# Interface Chemistry in an Antibody Fv against a DUF167 Domain Protein

The target is a DUF167 domain-containing protein from the bacterial phylum Chloroflexota.

Target sequence: MSEPRLHNGKKGAALTVRVVPGSEKDGIVAVLKDGTLKVGVQAQGEAVNNALLAFLAELFEVPVTKFEIVAGASGVDKLISVLDVDVQTVQEKVFARLQ

The site combines helix residues (Glu58, Leu59, Gln88, Gln91, Glu92, Phe95, Ala96), strand residues (Val29 to Leu32, Gly35) and loop residues (Lys25, Lys33, Glu61, Arg97 to Gln99). It is a mixed surface, with greasy patches set among acids, bases and amides.

The binder is an antibody Fv with a heavy chain (HC) and a light chain (LC), each numbered sequentially from its first residue.

Starting Fv: VH: EVQLQQSGAELVKPGASVKLSCTASGFSDEIYATHWVKQRPEQGLEWIGRIIEEYDDTKYDPKFQGKATITADTSSNTAYLQLSSLTSEDTAVYYCARVYYEAYWGQGTTLTVSS VL: DIVLTQSQKFMSTSVGDRVSVTCKASQNVRDYLAWYQQKPGQSPKALIYSASSRASGVPDRFTGSGSGTDFTLTISNVQSEDLAEYFCQQYYSAPYTFGGGTKLEIK

Computed backbone of the complex, before any changes:
């Protein structure tokens, strides 16, 4: 799990995500040994980024407008920032909801 | 095939401590959380707490703070539940569970606390 | 703590029937609700996660529905091997509490 990052004086978190497009269901598939969140989304192609952010917004209960894909917009490996959530909250929601 | 194998039944006296184990096999090499759950006769299931083993990060139901200590040894894929100052109220079956796509449960360990 | 109430502690049914087990949460848990089956002398087994998704190997006659605070596990075409106790669990917020259970008897 990446350490929290402050954005414009607000508390936030940075997430390393590997997205799996075309999955049967939107959901967290695994947490890899380096802390990367492996996230499946049903969407494919150009819809993947929006579907991923929508899923994370639902998961963390934070508006989608608080998220930014900082790196990897065109690939499956992405760095995503989210405002108004801390690392401990991200960790708890992730590990509780791997089901 | 994924499996959680728990240690054998325990018969202990009040005031003692006990350490129960839960060994995982068949899981992929990823970061997991292991949960501990108590079940008493005629009573439901009670969530005790969980450990994220790779991070050595624990969380407990406040009702079990001071009673339960959850630890893990990642080199042996084993989580532990230590129960202290045992009383008759600790007599129960204890389960470990690990969530990976869905919940997988160990077979349970029966603890009997008797004079 | 989020309290899960299974109002029916015991239910009796016959093979081939349709039965519904209910679970009411004291707070909105969205779809973070699981159902477990525990047969006599066995450990719990996952039936449903995310309120409505069937776990691996679970027959189609088990369906989960609901969201928020009101949830239902429906067993259609009940079989004799469905004799068990059924528990709900919320995993929205720690402590991840369970319902009190519903014992299903097959006559």
């Amino acid at each position: 799990m990446s350490e929290p990052r402050l954005h414009n004086g607000k508390k936030g978190a940075a997430l390393t995500v590997r997205v799996v497009p075309g999955s049967e269901k939107d959901g967290i598939v695994a947490v890899l040994k380096d802390g990367t969140l492996k996230v499946g989304v049903q969407a494919q192609g150009e819809a993947v980024n929006n579907a991923l952010l929508a899923f994370l917004a639902e998961l963390f209960e934070v508006p989608v407008t608080k998220f930014e894909i900082v790196a990897g917009a065109s690939g499956v490996d992405k760095l995503i920032s989210v405002l108004d959530v801390d690392v401990q909250t991200v960790q708890e929601k992730v590990f509780a909801r791997l089901q | 095939e994924v499996q959680l194998q728990q240690s054998g039944a325990e018969l202990v006296k009040p005031g003692a401590s006990v350490k129960l184990s839960c060994t995982a096999s068949g899981f992929s090499d990823e970061i997991y959380a292991t949960h501990w759950v108590k079940q008493r006769p005629e009573q439901g299931l009670e969530w005790i707490g969980r450990i994220i083993e790779e991070y050595d990060d624990t969380k407990y139901d406040p009702k079990f703070q001071g009673k339960a200590t959850i630890t893990a040894d990642t080199s042996s894929n084993t989580a532990y539940l230590q129960l202290s100052s045992l009383t008759s109220e600790d007599t129960a079956v204890y389960y470990c569970a690990r969530v990976y796509y869905e919940a997988y449960w160990g077979q349970g360990t029966t603890l009997t606390v008797s004079s | 703590d989020i309290v899960l109430t299974q109002s029916q502690k015991f239910m009796s049914t016959s093979v081939g029937d349709r039965v519904s087990v209910t679970c009411k949460a004291s707070q909105n848990v969205r779809d973070y609700l699981a159902w477990y089956q525990q047969k006599p002398g066995q450990s719990p087994k996952a039936l449903i996660y995310s309120a409505s998704s069937r776990a691996s190997g679970v027959p189609d006659r088990f369906t989960g529905s609901g969201s928020g605070t009101d949830f239902t596990l429906t067993i259609s075409n009940v079989q004799s091997e469905d004799l068990a106790e059924y528990f709900c669990q919320q995993y929205y917020s720690a402590p991840y509490t369970f319902g009190g259970g519903t014992k299903l008897e097959i006559k």

In the starting model, HC Asp29 and HC Glu54 form salt bridges with target Lys33, HC Arg50 pairs with Glu92, and LC Arg30 pairs with Glu58 and Glu61. HC Ile31, Ala33, Ile52 and Tyr55 gather around Phe95.

All structures and all effects on binding described here are computed, taken from a structure prediction model's assessment of the interface, and none is measured. Each design is compared with the parent, meaning the best design so far.

## 1. HC Val99 to Leu with LC Tyr91 to Asn

This design changes one residue in CDR-H3 and one in CDR-L3, and predicted binding is improved. It becomes the parent. HC Val99 rests against target Leu98 and Gln99, while Leu99 has no lasting contact. LC Tyr91 lies against Arg97 and Gln99; Asn91 instead hydrogen-bonds through its side chain to the backbone of Ala96. A compact amide may suit that polar backbone, but the two changes are not separated, so neither earns the credit.

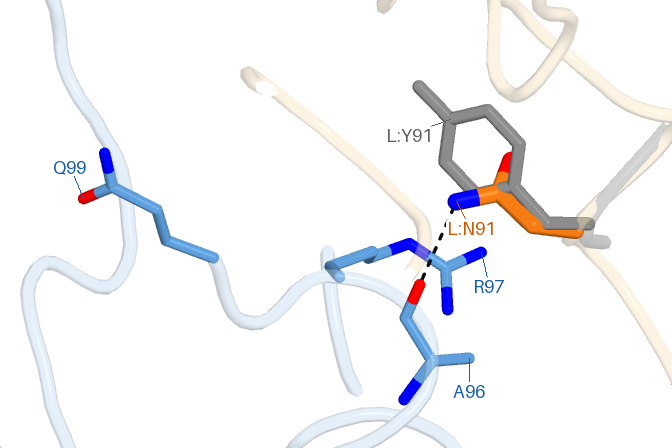
LC Tyr91 to Asn, with the old side chain in gray, the new one in orange and target residues Ala96, Arg97 and Gln99 in blue. Here and below, any dashes link polar atoms that lie close in one sampled model; the text goes by what most predictions agree on, which may be fewer bonds.

## 2. HC Tyr100 to Glu with HC Tyr101 to Ile

Both changes fall in CDR-H3, and together they are predicted to be very harmful; the parent stays. Tyr100 sits against target Arg97 and Leu98, and Tyr101 against Gln99. Glu100 makes only marginal contact with Leu98 and Gln99, while Ile101 shifts to Val29. Contacts with Glu92 from HC Arg50, HC Lys59 and LC Tyr96 also vanish. Losing two broad aromatic side chains at once may unsettle the loop, though the pair cannot be untangled.

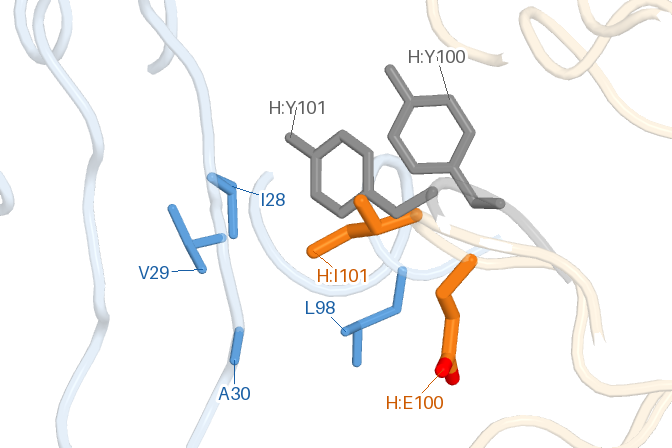
HC Tyr100 to Glu and Tyr101 to Ile, near target residues Ile28, Val29, Ala30 and Leu98.

## 3. HC Tyr100 to Arg

This single change in CDR-H3 ranks better than the parent and is carried forward. Tyr100 lies against target Arg97 and Leu98. Arg100 gives up that packing, and its side chain hydrogen-bonds to the backbone of Val29. The likely benefit is that a long, polar side chain can satisfy exposed backbone.

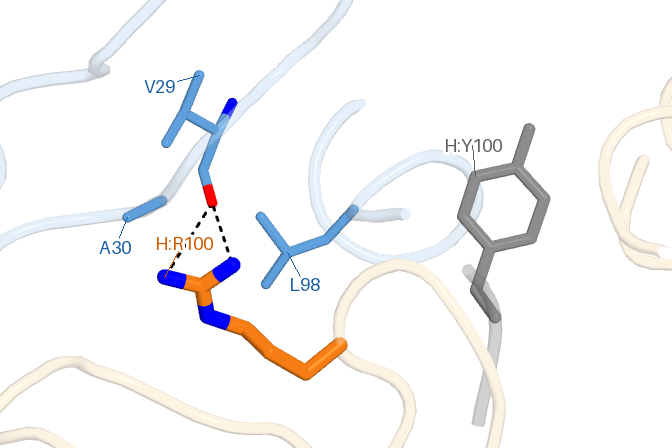
HC Tyr100 to Arg, near target residues Val29, Ala30 and Leu98.

## 4. LC Ser52 to Asn

With this change in CDR-L2, predicted binding is essentially unchanged, and the parent is kept. Ser52 has no stable target contact, and Asn52 only grazes Lys25. Elsewhere, a backbone hydrogen bond from HC Tyr101 switches from Leu98 to Gln99. One small polar residue replaces another at the edge of the site, which probably explains the indifference.

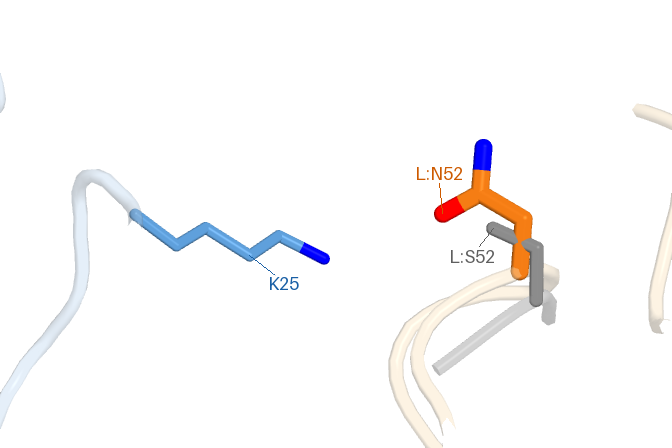
LC Ser52 to Asn, beside target residue Lys25.

## 5. HC Asp29 to Gly

The modelled interface deteriorates sharply with this CDR-H1 change, so the parent stands. Asp29 packs against target Lys33 and forms a salt bridge with it. Glycine has no side chain to do either, and the model no longer settles on a reliable pose, so no new contacts can be read. Loss of the negative charge facing Lys33 is the plausible cause.

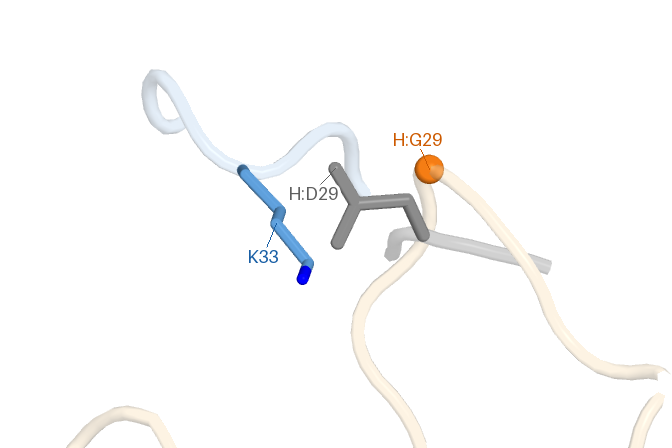
HC Asp29 to Gly, facing target residue Lys33.

## 6. HC Glu30 to Thr with LC Arg30 to Leu

One change is in CDR-H1, the other in CDR-L1, and the combination ranks far worse than the parent, which remains. HC Glu30 sits against target Ala30. LC Arg30 forms salt bridges with Glu58 and Glu61 and hydrogen-bonds to the backbone of Glu58. The new pose is unreliable. Leucine cannot replace the charge pairing, which may contribute, but this design does not show how much each change costs.

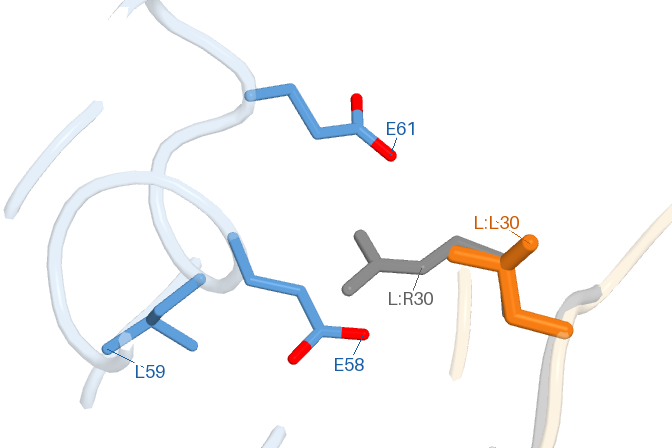
LC Arg30 to Leu, near target residues Glu58, Leu59 and Glu61.

## 7. HC Leu99 to Gln

This change in CDR-H3 is predicted to be very harmful, and the parent is retained. In the current parent, Leu99 packs against target Gln99. With glutamine there, the pose becomes too uncertain to interpret. The position may favor a hydrophobic side chain over a polar one of comparable length.

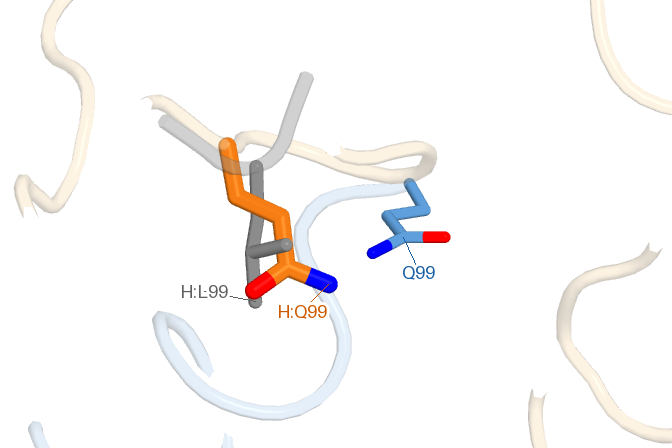
HC Leu99 to Gln, beside target residue Gln99.

## 8. LC Tyr49 to Pro

Replacing this framework tyrosine reduces predicted binding, and the parent is unchanged. Tyr49 makes only slight contact with target Lys25 and Gln99, and Pro49 makes none that lasts. Losses also appear at a distance: HC Tyr55 no longer packs on Gln91, and the backbone bond between HC Tyr101 and Leu98 disappears. Tyr49 may therefore matter more as bulky support for the interface than through its own contacts.

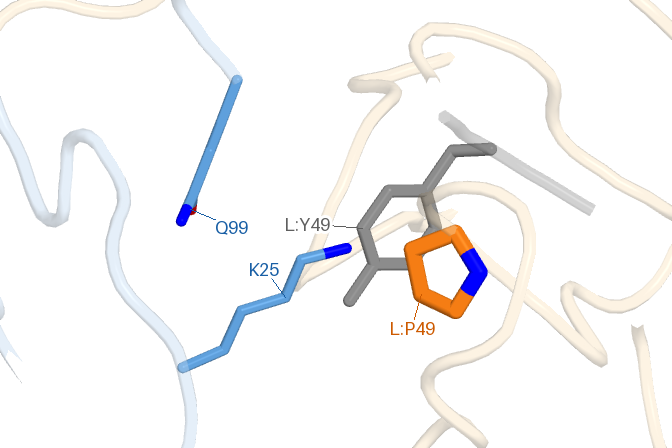
LC Tyr49 to Pro, near target residues Lys25 and Gln99.

## 9. HC Lys59 to Trp

Here a CDR-H2 lysine becomes tryptophan, and the design ranks far worse than the parent, which stays. Lys59 lies along target Glu92 and forms a salt bridge with it. The tryptophan model has no dependable pose. Tryptophan brings size and aromaticity but no positive charge, which is probably what Glu92 calls for.

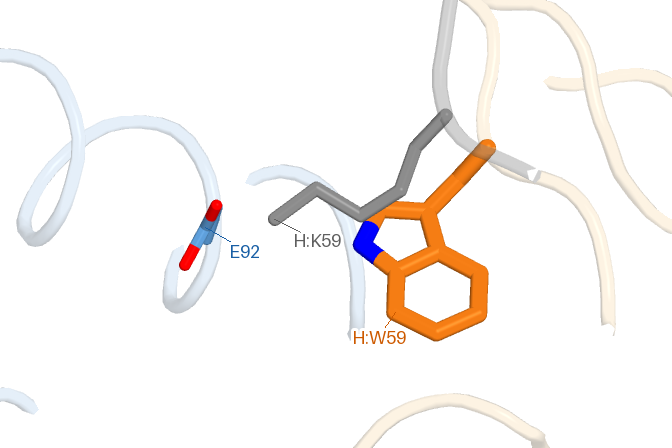
HC Lys59 to Trp, beside target residue Glu92.

## 10. LC Tyr32 to Ala with LC Tyr49 to Ser

These changes, in CDR-L1 and the framework, are together predicted to be very harmful, leaving the parent in place. Residue 32 still contacts target Arg97 as alanine, while Ser49 loses the faint contact of Tyr49 with Lys25 and Gln99. LC Arg30 also loses its hydrogen bond to the Glu58 backbone, and HC Tyr101 its backbone bond to Leu98. Removing two aromatic rings may loosen the light-chain side, but the share of each is unknown.

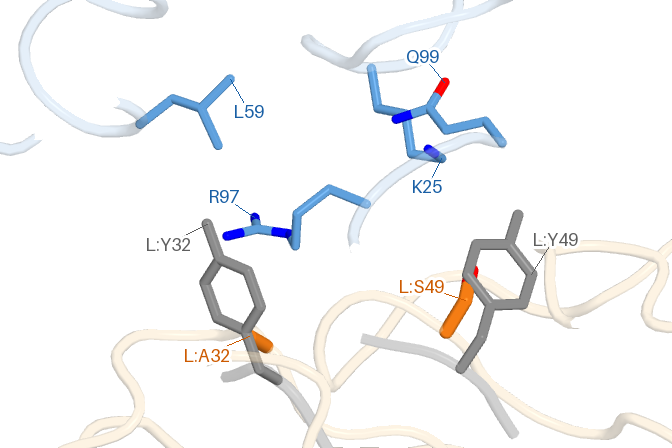
LC Tyr32 to Ala and Tyr49 to Ser, near target residues Lys25, Leu59, Arg97 and Gln99.

## 11. HC Asp57 to Leu

Predicted binding is reduced by this CDR-H2 change, and the parent holds. Asp57 hydrogen-bonds to target Gln91; Leu57 only brushes it. HC Ile52 and HC Tyr55 also lose their packing on Gln91. A likely reason is that leucine's side chain cannot hydrogen-bond to the amide.

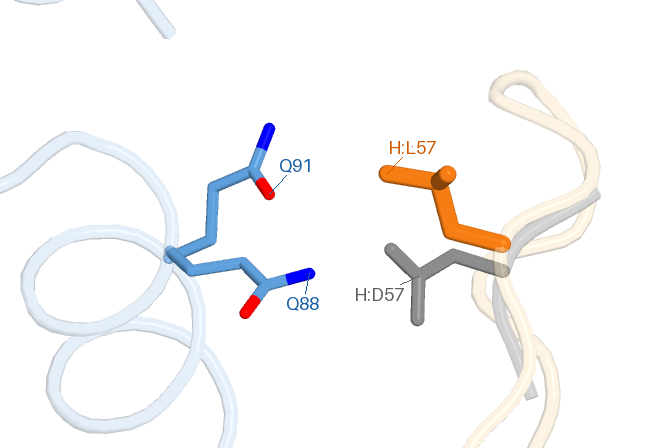
HC Asp57 to Leu, near target residues Gln88 and Gln91.

## 12. HC Glu102 to Asn

This CDR-H3 change ranks worse than the parent, which is kept. Glu102 has no stable target contact, and Asn102 gains only a weak one with Gln99, so its own contacts do not explain the result. The visible damage is at Lys33, where HC Asp29 and HC Glu54 lose their salt bridges, although Asp29 gains a backbone hydrogen bond there. The effect appears to be indirect.

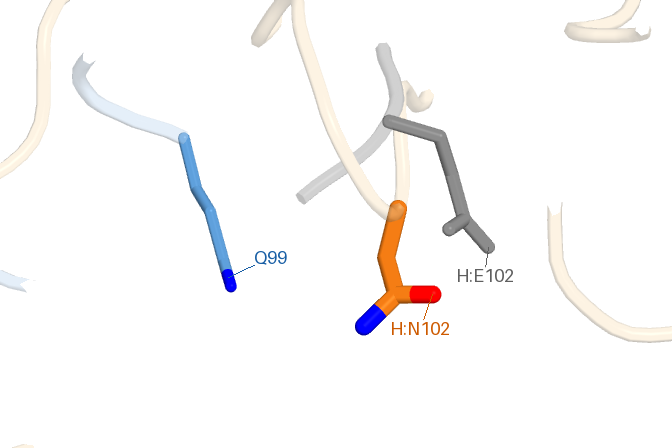
HC Glu102 to Asn, near target residue Gln99.

## 13. HC Glu54 to Asp with LC Asp31 to Glu

With one change in CDR-H2 and one in CDR-L1, the modelled interface improves, and both enter the parent. Asp54 keeps the salt bridge with target Lys33 but not the packing seen with Glu54. LC Asp31 pairs with Arg97, whereas Glu31 has no lasting contact. LC Tyr92 gains a backbone hydrogen bond to Arg97, while LC Arg30 now sits near that same positive charge. These mixed contacts do not clearly explain the gain, nor which change provides it.

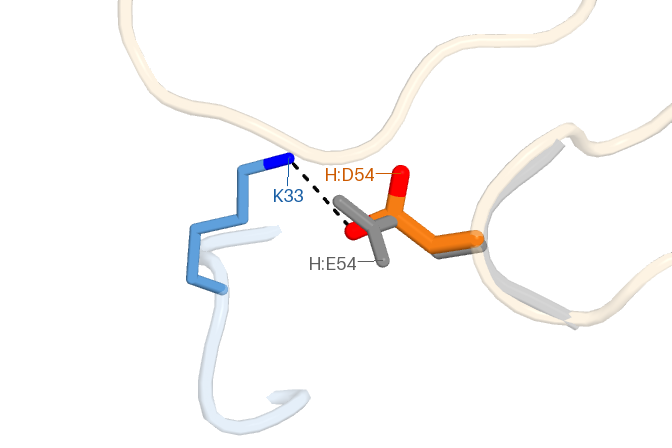
HC Glu54 to Asp, facing target residue Lys33.

## 14. LC Tyr92 to Arg

This CDR-L3 change is predicted to be very harmful, and the parent stays. Tyr92 packs against target Glu61 and hydrogen-bonds to it, while its backbone bonds to Arg97. Arg92 keeps the backbone bond and forms a salt bridge with Glu61, yet the packing is gone. The new charge pair perhaps does not repay the loss of the aromatic ring.

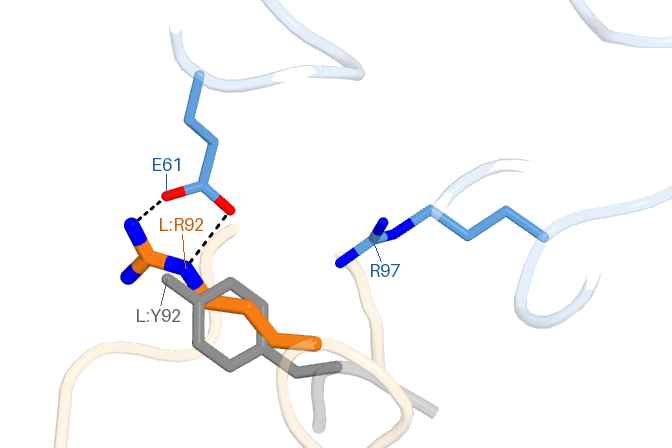
LC Tyr92 to Arg, near target residues Glu61 and Arg97.

## 15. HC Asp57 to Phe

At the same CDR-H2 position as the earlier leucine, phenylalanine ranks far worse than the parent, which remains. The hydrogen bond between Asp57 and target Gln91 gives way to packing by Phe57. HC Lys59 regains a salt bridge with Glu92 and LC Tyr32 a hydrogen bond to Arg97, but neither rescues the design. As with leucine, the probable problem is a hydrophobic side chain where a polar partner is needed.

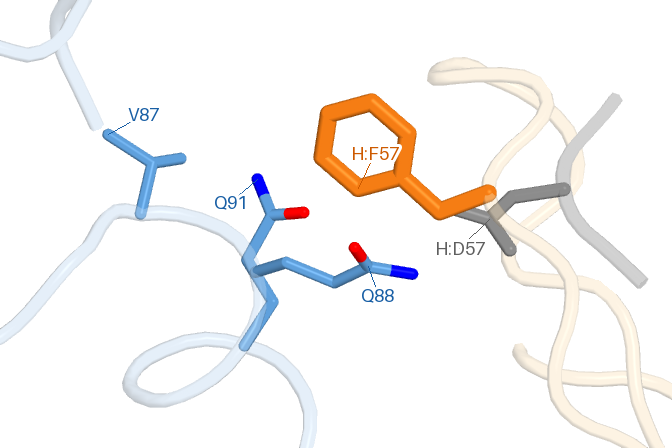
HC Asp57 to Phe, near target residues Val87, Gln88 and Gln91.

## 16. HC Arg100 to Tyr with LC Arg30 to Lys

This pair, in CDR-H3 and CDR-L1, causes a large predicted loss, and the parent is retained. Tyr100 loses the side-chain hydrogen bond to the Val29 backbone and only skims target Arg97 and Leu98. LC Lys30 keeps its polar contacts with Glu58 and Glu61 but not the packing on Glu58. HC Asp29 also loses its salt bridge with Lys33. The earlier gain from Arg100 suggests that its removal contributes, but the cost of Lys30 is not isolated.

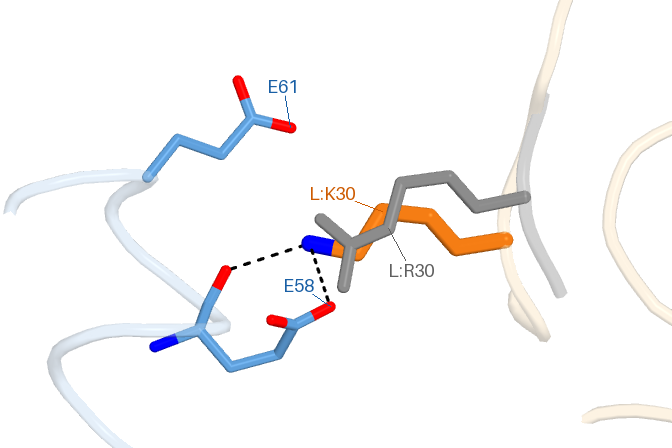
LC Arg30 to Lys, near target residues Glu58 and Glu61.

## 17. HC Glu30 to Ser

This lone change in CDR-H1 ranks far worse than the parent. Glu30 packs against target Ala30, and its backbone hydrogen-bonds to Lys33. With serine the pose is no longer reliable. Losing a longer, negatively charged side chain close to Lys33 may be responsible, a reading that also fits the earlier threonine design.

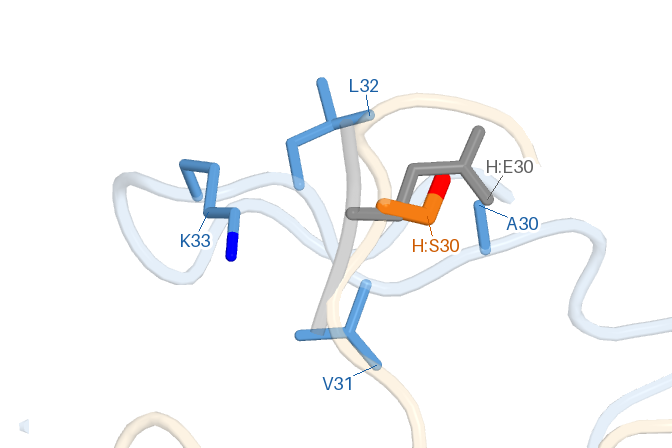
HC Glu30 to Ser, near target residues Ala30, Val31, Leu32 and Lys33.

## The final design

The last parent is the overall best. It carries HC Glu54 to Asp, Val99 to Leu and Tyr100 to Arg, with LC Asp31 to Glu and Tyr91 to Asn. It ranks far better than the starting Fv, and its modelled interface is held with moderate confidence.

Final Fv: VH: EVQLQQSGAELVKPGASVKLSCTASGFSDEIYATHWVKQRPEQGLEWIGRIIEDYDDTKYDPKFQGKATITADTSSNTAYLQLSSLTSEDTAVYYCARLRYEAYWGQGTTLTVSS VL: DIVLTQSQKFMSTSVGDRVSVTCKASQNVREYLAWYQQKPGQSPKALIYSASSRASGVPDRFTGSGSGTDFTLTISNVQSEDLAEYFCQQNYSAPYTFGGGTKLEIK

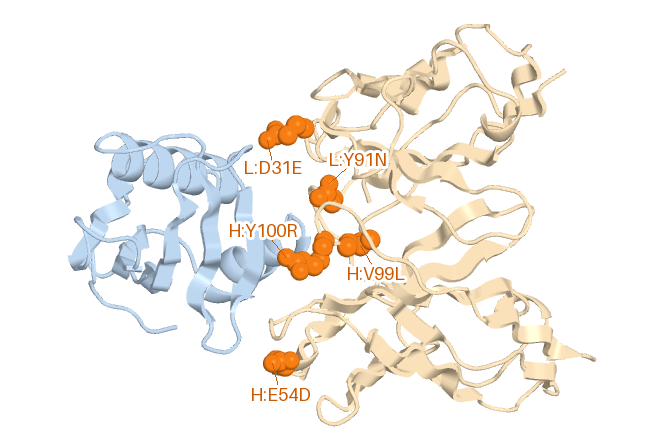
The whole final complex, with the target in pale blue, the binder in pale orange and the side chains that differ from the start as orange spheres.

## What this target wants from a binder

The predictions favor matching charge to charge. Lys33 calls for acids: HC Asp29 should stay, and HC position 54 keeps its salt bridge as Glu or Asp, though any preference for Asp is unproven because it was changed alongside another residue. HC Glu30 also deserves protection, since serine alone is very costly. Glu92 favors the basic HC Lys59, not a tryptophan. Glu58 and Glu61 pair with LC Arg30, but its replacements were tested only in pairs.

Polar spots need polar partners. HC Asp57 suits Gln91 better than leucine or phenylalanine, and HC Arg100, which reaches the Val29 backbone, is favored over tyrosine. LC Asn91 bonds to the Ala96 backbone, though its own benefit is not isolated.

Other positions need bulk or greasiness. HC Leu99 should not become glutamine, LC Tyr92 should keep its ring, and LC Tyr49 should not become proline. HC Ile31, Ala33, Ile52 and Tyr55 line Phe95 throughout and were never changed, so their importance is inferred from contacts alone. HC Glu102 is best left alone despite lacking direct contact, while LC Ser52 tolerates asparagine.

The main things to avoid are removing charges that face Lys33 or Glu92, placing hydrophobic side chains against Gln91, and assuming that a new contact makes up for a lost one.